# Side-chain changes in a minibinder against an iron-sulfur cluster assembly accessory protein

The target is a bacterial iron-sulfur cluster assembly accessory protein.

Target sequence: MQQATLEFTVTPSAAKEIKRIADENGITDIILRVRVVPGGCSGFQYAMGFDDEISETDKVVEAENGVKVVIDEFSAPYIRGAVLDYVTDFMGGGFTIKNPNAVSSCGCGNSFSCG

Starting binder sequence: SSAIERYFLIFLQLMSPELRMRMMMAYRRFMRENGYEEMTEDVAERFADFLERNYPDDENLRGFFYFFMDFYRRFKARQ

Here is the predicted structure of the unmutated complex.
Amino acid sequence: MQQATLEFTVTPSAAKEIKRIADENGITDIILRVRVVPGGCSGFQYAMGFDDEISETDKVVEAENGVKVVIDEFSAPYIRGAVLDYVTDFMGGGFTIKNPNAVSSCGCGNSFSCG
Amino acid sequence: SSAIERYFLIFLQLMSPELRMRMMMAYRRFMRENGYEEMTEDVAERFADFLERNYPDDENLRGFFYFFMDFYRRFKARQ
Repeated sequence: MQQATLEFTVTPSAAKEIKRIADENGITDIILRVRVVPGGCSGFQYAMGFDDEISETDKVVEAENGVKVVIDEFSAPYIRGAVLDYVTDFMGGGFTIKNPNAVSSCGCGNSFSCG
Repeated sequence: SSAIERYFLIFLQLMSPELRMRMMMAYRRFMRENGYEEMTEDVAERFADFLERNYPDDENLRGFFYFFMDFYRRFKARQ
């Protein structure tokens, strides 16, 4: 076991947008769960959702604006060292996960493969 | 609106813009063609089947909706 905490970064822009969405939906205890799941064009994709529980085995990342990002024990090894960002492009704004351990990724930013 | 629909709308805000647009277009088509007014759990199951039949080449669309369903079911089980 390398560290007690997971290397996972939430940029200020991502934390701001998570807070905005949480406020719009009446969520005051801001817990964003990030999961790696099978699927997508590269074999895996990221999925995110607000949660109301943190288990003993979850990895917790503290971000700005009172945002906590939690990652289950299964997902954590796949996203170690990744950065959750909010970026704007031709299609509008969207969340991306930049994962230095990904072997490949789709242009959409939602999927990857690990080698 | 139903709990599953509220959760789905939050999930849409967390998708990339391109995937969100494709999901919403598929969802609107499905709801219109079947005359549904809101997503219930039963309607969501039928939407998953609709995606398999009508979007067989869009693995991201189908995969994300299956993940949403799985995520919601786990959340509901903890209620």

Every structure and every effect on binding described here is a computed prediction, not a measurement.

## Helix 1 and the flanks of helix 4

The starting binder serves as the reference until a candidate improves on it. The first candidate carries p.Glu5Tyr, at a position in binder helix 1 that has no lasting contact with the target. The modelled interaction is essentially unchanged. Tyrosine does not engage the target either, which probably explains the result, although a few contacts shift elsewhere. Glu5 stays.

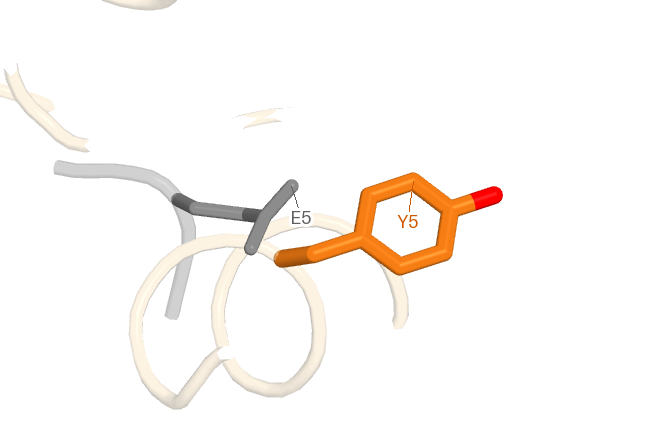
The site of p.Glu5Tyr, with the old side chain gray and the new one orange; target residues, blue in close-ups, are too distant to appear. Throughout, dashed lines are the polar contacts of just the one model drawn; the discussion ignores those that don't recur across predictions.

In helix 4, p.Arg74Trp replaces an arginine that rests against target Arg35, placing positive charges side by side. The modelled interaction holds about level. Tryptophan removes the like-charge pairing and lies against target Arg33 and Asp51, apparently an even trade, and the change is not kept.

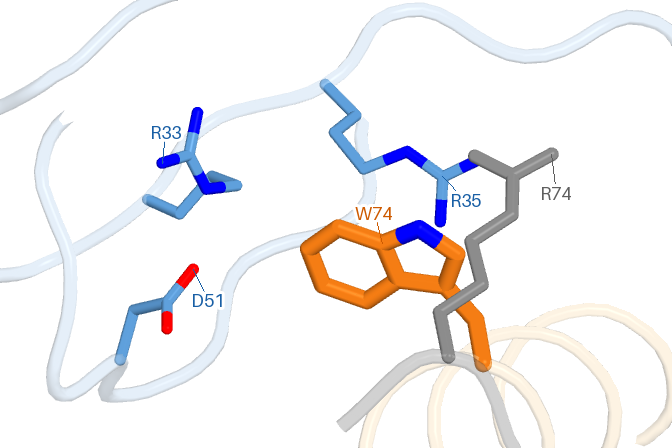
The change p.Arg74Trp beside target Arg33, Arg35 and Asp51.

Earlier in that helix, binder Asn60 forms a hydrogen bond to the backbone of target Cys41. With p.Asn60Val, the modelled interaction remains much as it was. Valine's side chain cannot make the bond and instead touches target Gln45. Either the bond is worth little or the new packing offsets its loss. The reference keeps Asn60.

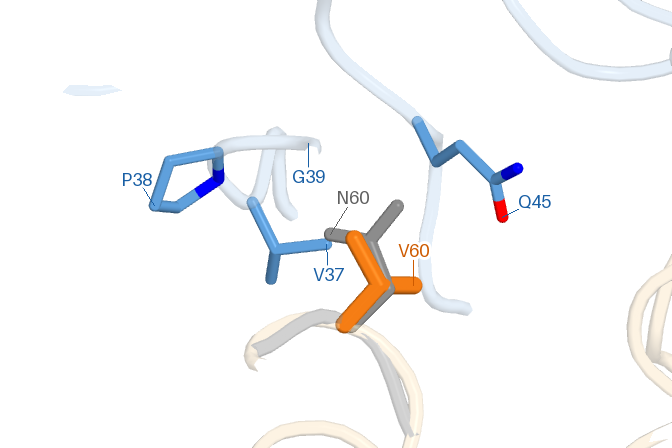
The change p.Asn60Val near target Val37, Pro38, Gly39 and Gln45, with the old binder laid onto the new pose.

## Helix 2 and the target's glycine-rich stretch

The change p.Pro17Tyr falls at the start of binder helix 2, where proline lies across target Met91, Gly92, Gly93 and Gly94. The modelled interaction gets stronger, and this candidate becomes the reference. Tyr17 covers target Met91 through Gly93 and adds a hydrogen bond to the Met91 backbone, while binder Leu19 meets target Asn110. Glycines leave the main chain accessible, which plausibly suits a flat ring tipped with a hydroxyl group.

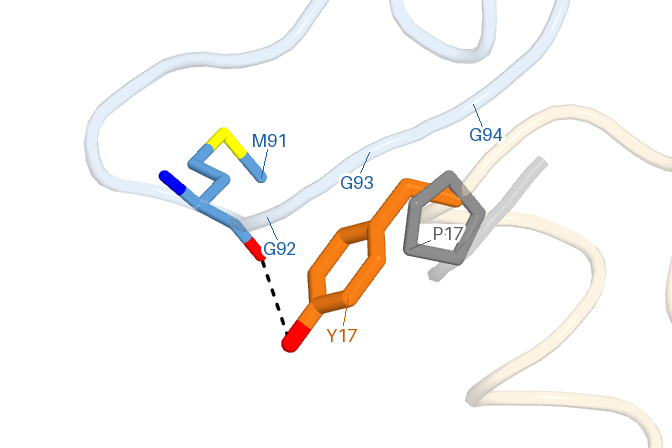
The change p.Pro17Tyr against target Met91, Gly92, Gly93 and Gly94.

One turn along, binder Arg20 is hydrogen-bonded to the backbone of target Gly93. Shortening it through p.Arg20Ser makes the modelled interaction weaker. Serine has no persistent partner on the target, and binder Tyr17 also loses touch with target Gly93. Arginine's long reach seems to help hold this region together, and it is retained.

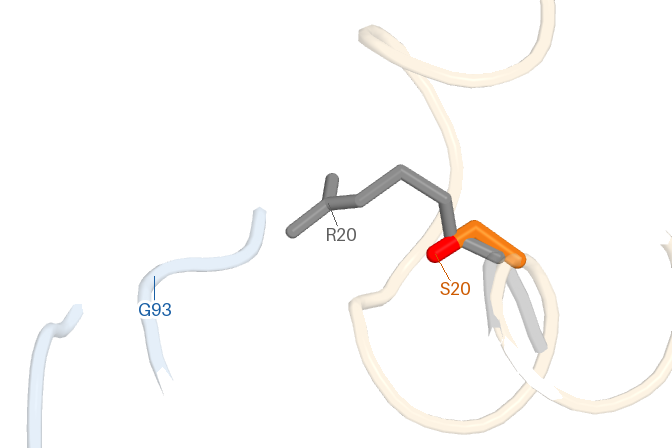
The change p.Arg20Ser with target Gly93.

The next candidate, p.Tyr17Trp, enlarges the ring that covers target Met91 through Gly93 and bonds to the Met91 backbone. The modelled interaction becomes much weaker. Tryptophan touches only target Gly92, the hydrogen bond is gone, and binder Phe11 parts from target Met48. The larger ring probably cannot sit as tyrosine does, so Tyr17 stays.

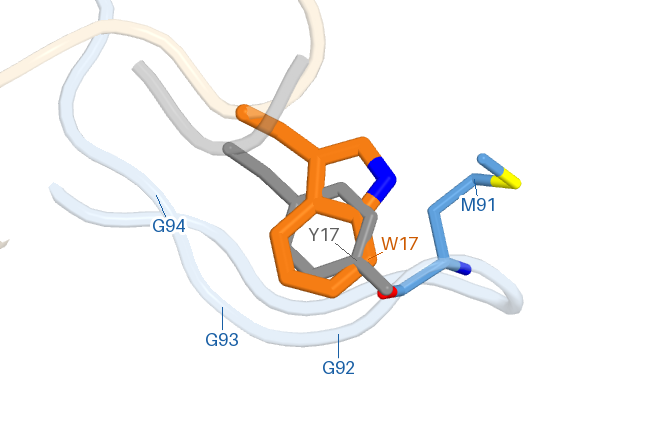
The change p.Tyr17Trp alongside target Met91 through Gly94.

Binder Glu18, which in the reference leans on target Cys108, is replaced in p.Glu18Tyr. The result is a weaker modelled interaction, and the change is dropped. Tyrosine touches the same cysteine, so the contacts do not explain the loss.

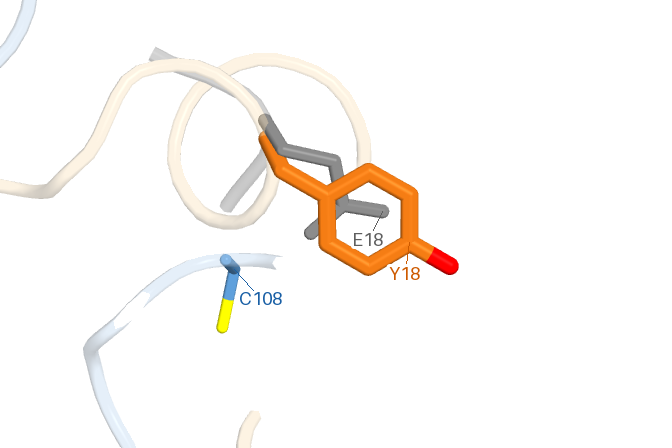
The change p.Glu18Tyr next to target Cys108.

## Helix 1 and the surrounding contacts

Leu14 in binder helix 1 nestles among target Leu32, Met48, Gly49, Phe50 and Phe95, and p.Leu14Arg puts a charged side chain there. The modelled interaction weakens sharply. The binder can no longer be placed reliably, so no new contacts can be assigned. Burying a charge among nonpolar groups is the likely difficulty, and Leu14 is kept.

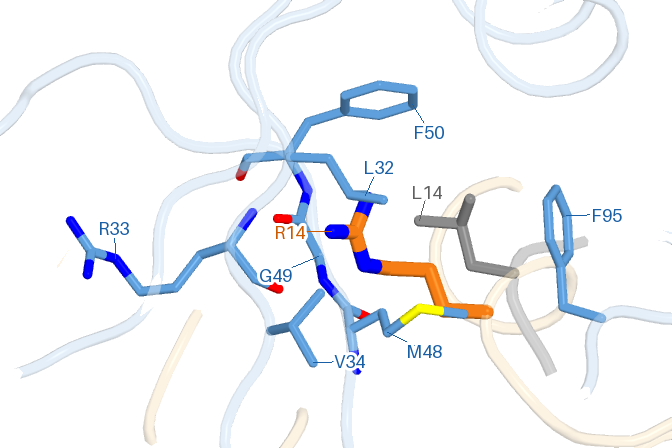
The p.Leu14Arg variant laid onto the earlier design's pose, among target residues including Leu32, Met48, Phe50 and Phe95.

On the same helical face, p.Ile10His alters a residue that touches target Asn25 and Phe50. This candidate has a far weaker modelled interaction and is set aside. Its position on the target is uncertain, but polar histidine may be a poor substitute for a branched hydrocarbon against the phenylalanine ring.

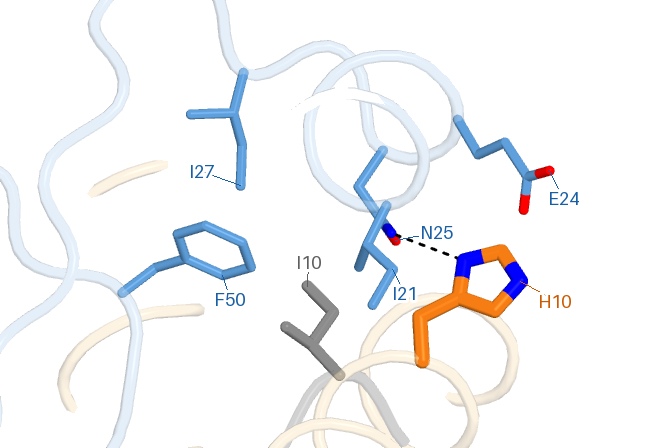
The change p.Ile10His with target Ile21, Glu24, Asn25, Ile27 and Phe50.

In the loop after helix 1, p.Ser16Tyr replaces a serine that bonds to the backbone of target Cys108. The modelled interaction gets weaker. Tyrosine gives up that hydrogen bond to rest on target Thr96, and binder Tyr17 slips away from target Gly93. A bulky group here may disturb the seating of its neighbour, and serine remains.

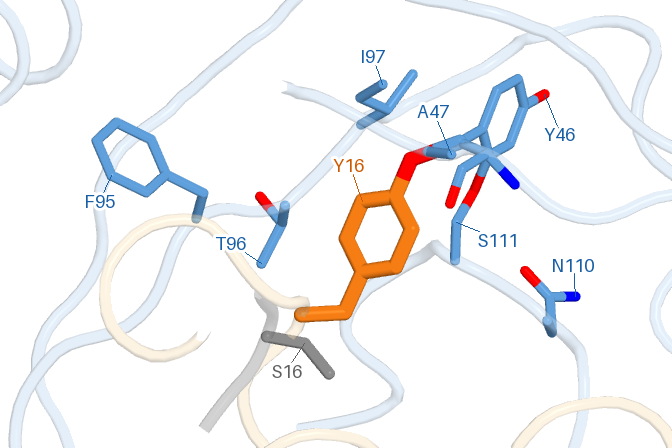
The change p.Ser16Tyr near target residues including Phe95, Thr96, Ile97 and Asn110.

Over in helix 4, p.Asn60Tyr exchanges an asparagine that now touches target Gly40 as well as bonding to the Cys41 backbone. The modelled interaction loses strength. Tyrosine reaches target Gly40, Gln45 and Cys108, but the hydrogen bond disappears, binder Glu59 leaves target Gly40, and binder Tyr17 leaves target Gly93. Since valine gives up the same bond without penalty, bulk is the likelier cause. Asn60 stays.

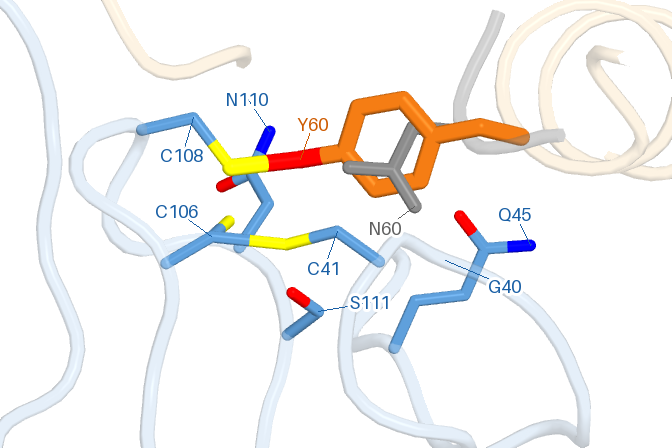
The change p.Asn60Tyr among target residues including Gly40, Cys41, Gln45 and Cys108.

With p.Arg20Tyr, an aromatic ring takes the place of the helix 2 arginine that bonds to the backbone of target Gly93. The modelled interaction is much weaker, and no dependable arrangement of the complex emerges. Taken with the serine result, this suggests that the site prefers a long, flexible hydrogen-bond donor. Arg20 is kept.

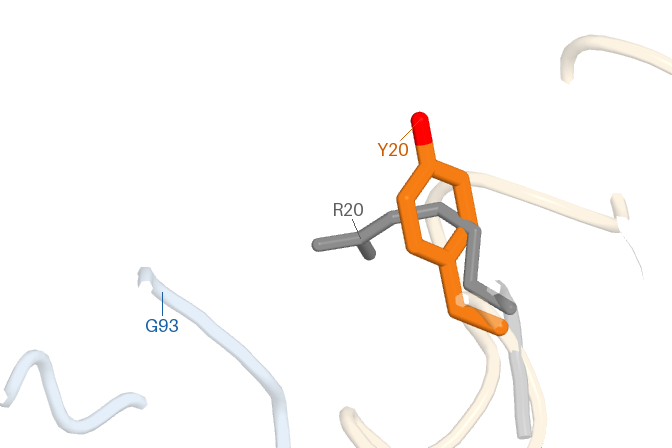
The change p.Arg20Tyr with target Gly93.

The change p.Leu14Ile substitutes an isomer for the helix 1 leucine surrounded by target Leu32, Met48, Gly49, Phe50 and Phe95. A weaker modelled interaction follows. Isoleucine keeps most of these neighbours but misses target Leu32, and binder Phe11 and Tyr17 lose packing too. Branching nearer the backbone probably fits the hollow less well, so shape appears to matter alongside hydrophobicity. Leucine remains.

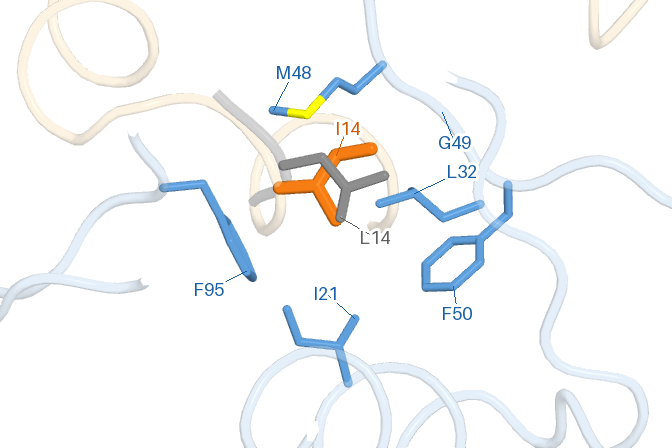
The change p.Leu14Ile amid target Ile21, Leu32, Met48, Gly49, Phe50 and Phe95.

In p.Tyr17Glu, an acidic side chain replaces the ring that lies over target Met91 through Gly93. The modelled interaction weakens, and the change is discarded. Glutamate still touches target Met91 and Gly92 but loses Gly93 and the backbone hydrogen bond. A carboxylate offers neither a broad ring face nor a donor hydrogen, which may account for the difference.

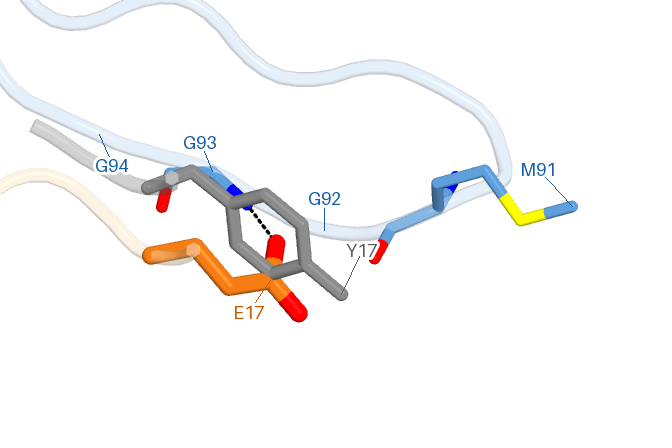
The change p.Tyr17Glu beside target Met91 through Gly94.

Gln13 of binder helix 1 rests on Ile21 in a target helix, and p.Gln13Ile makes the binder position nonpolar. The modelled interaction gets far weaker, leaving the binding geometry unresolved. The old contact does not explain this, though polar target residues nearby, such as Glu24 and Asn25, might favor glutamine. The reference retains Gln13.

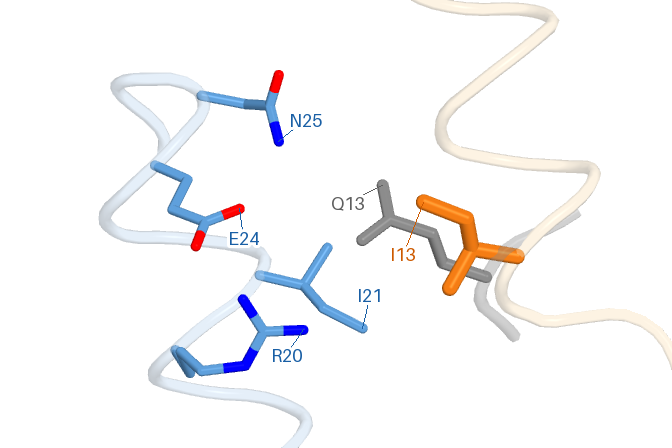
The change p.Gln13Ile with target Arg20, Ile21, Glu24 and Asn25.

## Helices 4 and 2 against the target's strands and loops

In helix 4, p.Phe71Met replaces a ring lying against target Arg33, Gly49, Phe50 and Asp51. The modelled interaction becomes much stronger, and Met71 joins Tyr17 in a new reference. Methionine keeps all of those neighbours except Phe50, and the gains appear elsewhere. Binder Met15 forms a main-chain hydrogen bond with the backbone of target Phe95, while binder Asn60 trades its bond to target Cys41 for bonds to Gly40 and Gln45. A flexible side chain may let the whole binder settle better than the rigid ring allows.

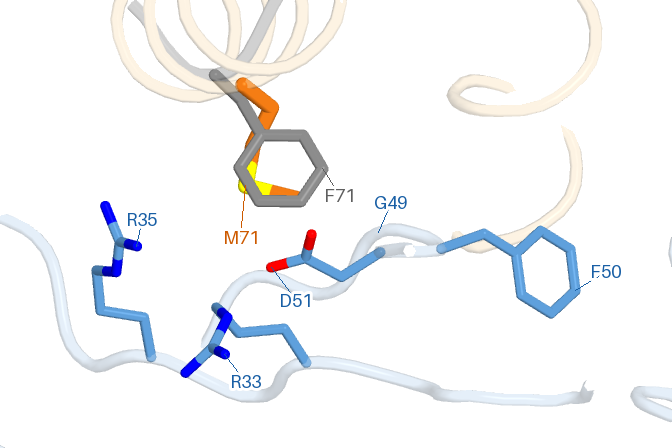
The change p.Phe71Met against target Arg33, Arg35, Gly49, Phe50 and Asp51.

Near the start of helix 4, p.Glu59Ile alters a residue that touches target Gly39. There is no appreciable shift in the modelled interaction. Isoleucine extends the contact to target Pro38, but extra packing on this loop seems to be worth little, and Glu59 stays.

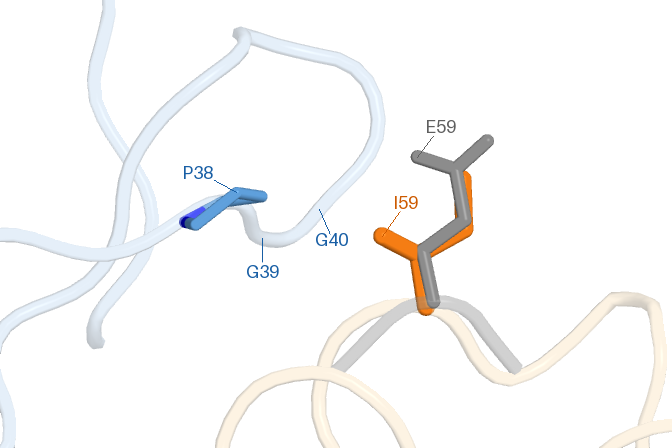
The change p.Glu59Ile near target Pro38, Gly39 and Gly40.

Toward the other end of the helix, p.Phe75Ile replaces a ring that only grazes target Asp52. The modelled interaction strengthens, making this candidate the reference. Isoleucine sits more fully against Asp52. It offers the aspartate no charge or hydrogen bond, so the benefit presumably comes from a better fit of the smaller side chain.

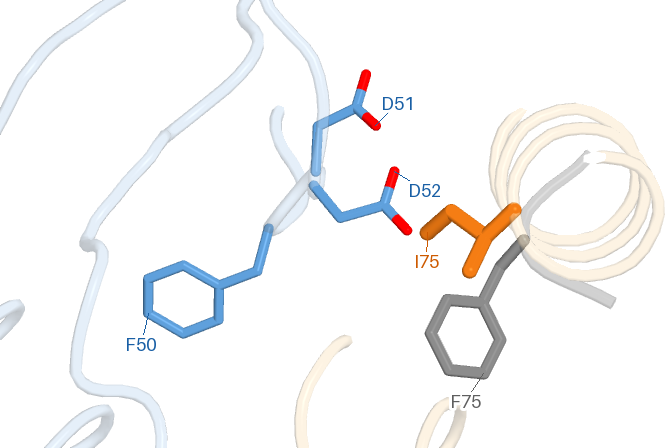
The change p.Phe75Ile beside target Phe50, Asp51 and Asp52.

With Met71 and Ile75 in place, p.Tyr17Pro restores the starting residue where tyrosine covers target Met91 through Gly93 and bonds to the Met91 backbone. The modelled interaction gets weaker. Proline touches only target Gly94, and the main-chain bond between binder Met15 and target Phe95 is lost. Tyrosine thus outperforms proline in both backgrounds, perhaps also by steadying the adjoining loop, and it is retained.

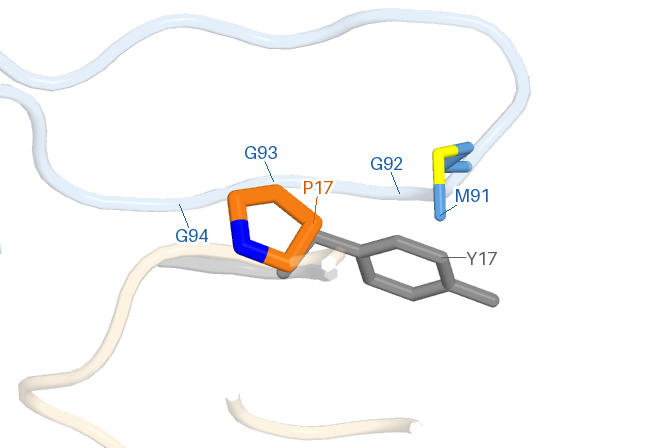
The change p.Tyr17Pro alongside target Met91 through Gly94.

## The assembled interface

The best design combines p.Pro17Tyr, p.Phe71Met and p.Phe75Ile. Its modelled interaction is much stronger than that of the starting binder, and its interface is predicted with confidence.

Final binder sequence: SSAIERYFLIFLQLMSYELRMRMMMAYRRFMRENGYEEMTEDVAERFADFLERNYPDDENLRGFFYFFMDMYRRIKARQ

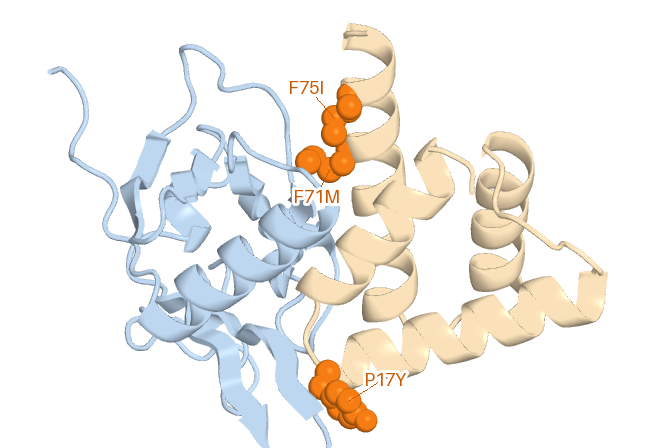
The whole final complex, with the target pale blue, the binder pale orange and the side chains that differ from the start as orange spheres.

The predictions favor a binder that anchors helix 1 with aliphatic side chains: leucine at position 14, reaching target Leu32 in the nonpolar patch, and isoleucine at position 10, against target Phe50. Beside them, position 13 does better with glutamine than with isoleucine. At the target's glycine-rich stretch, they favor side chains that bond to the backbone, namely binder Tyr17 and Arg20, with Ser16 and Glu18 left in place.

Along helix 4, the models prefer flexible methionine at position 71 and compact isoleucine at position 75 to phenylalanine at either. Binder Tyr7, Phe64 and Phe67 also contact the target, and binder Asp70 and Arg78 form salt bridges with target Arg35 and the acidic run from Asp51 to Glu53, respectively, though no candidate tests their worth. Binder positions 5, 59 and 74 tolerate the changes tried, as position 60 tolerates valine.

The features to avoid, according to these predictions, are charge or early branching at binder position 14, histidine at 10, isoleucine at 13, residues at 17 or 20 that give up the bonds to the target backbone, and bulky tyrosine at 16, 18 or 60.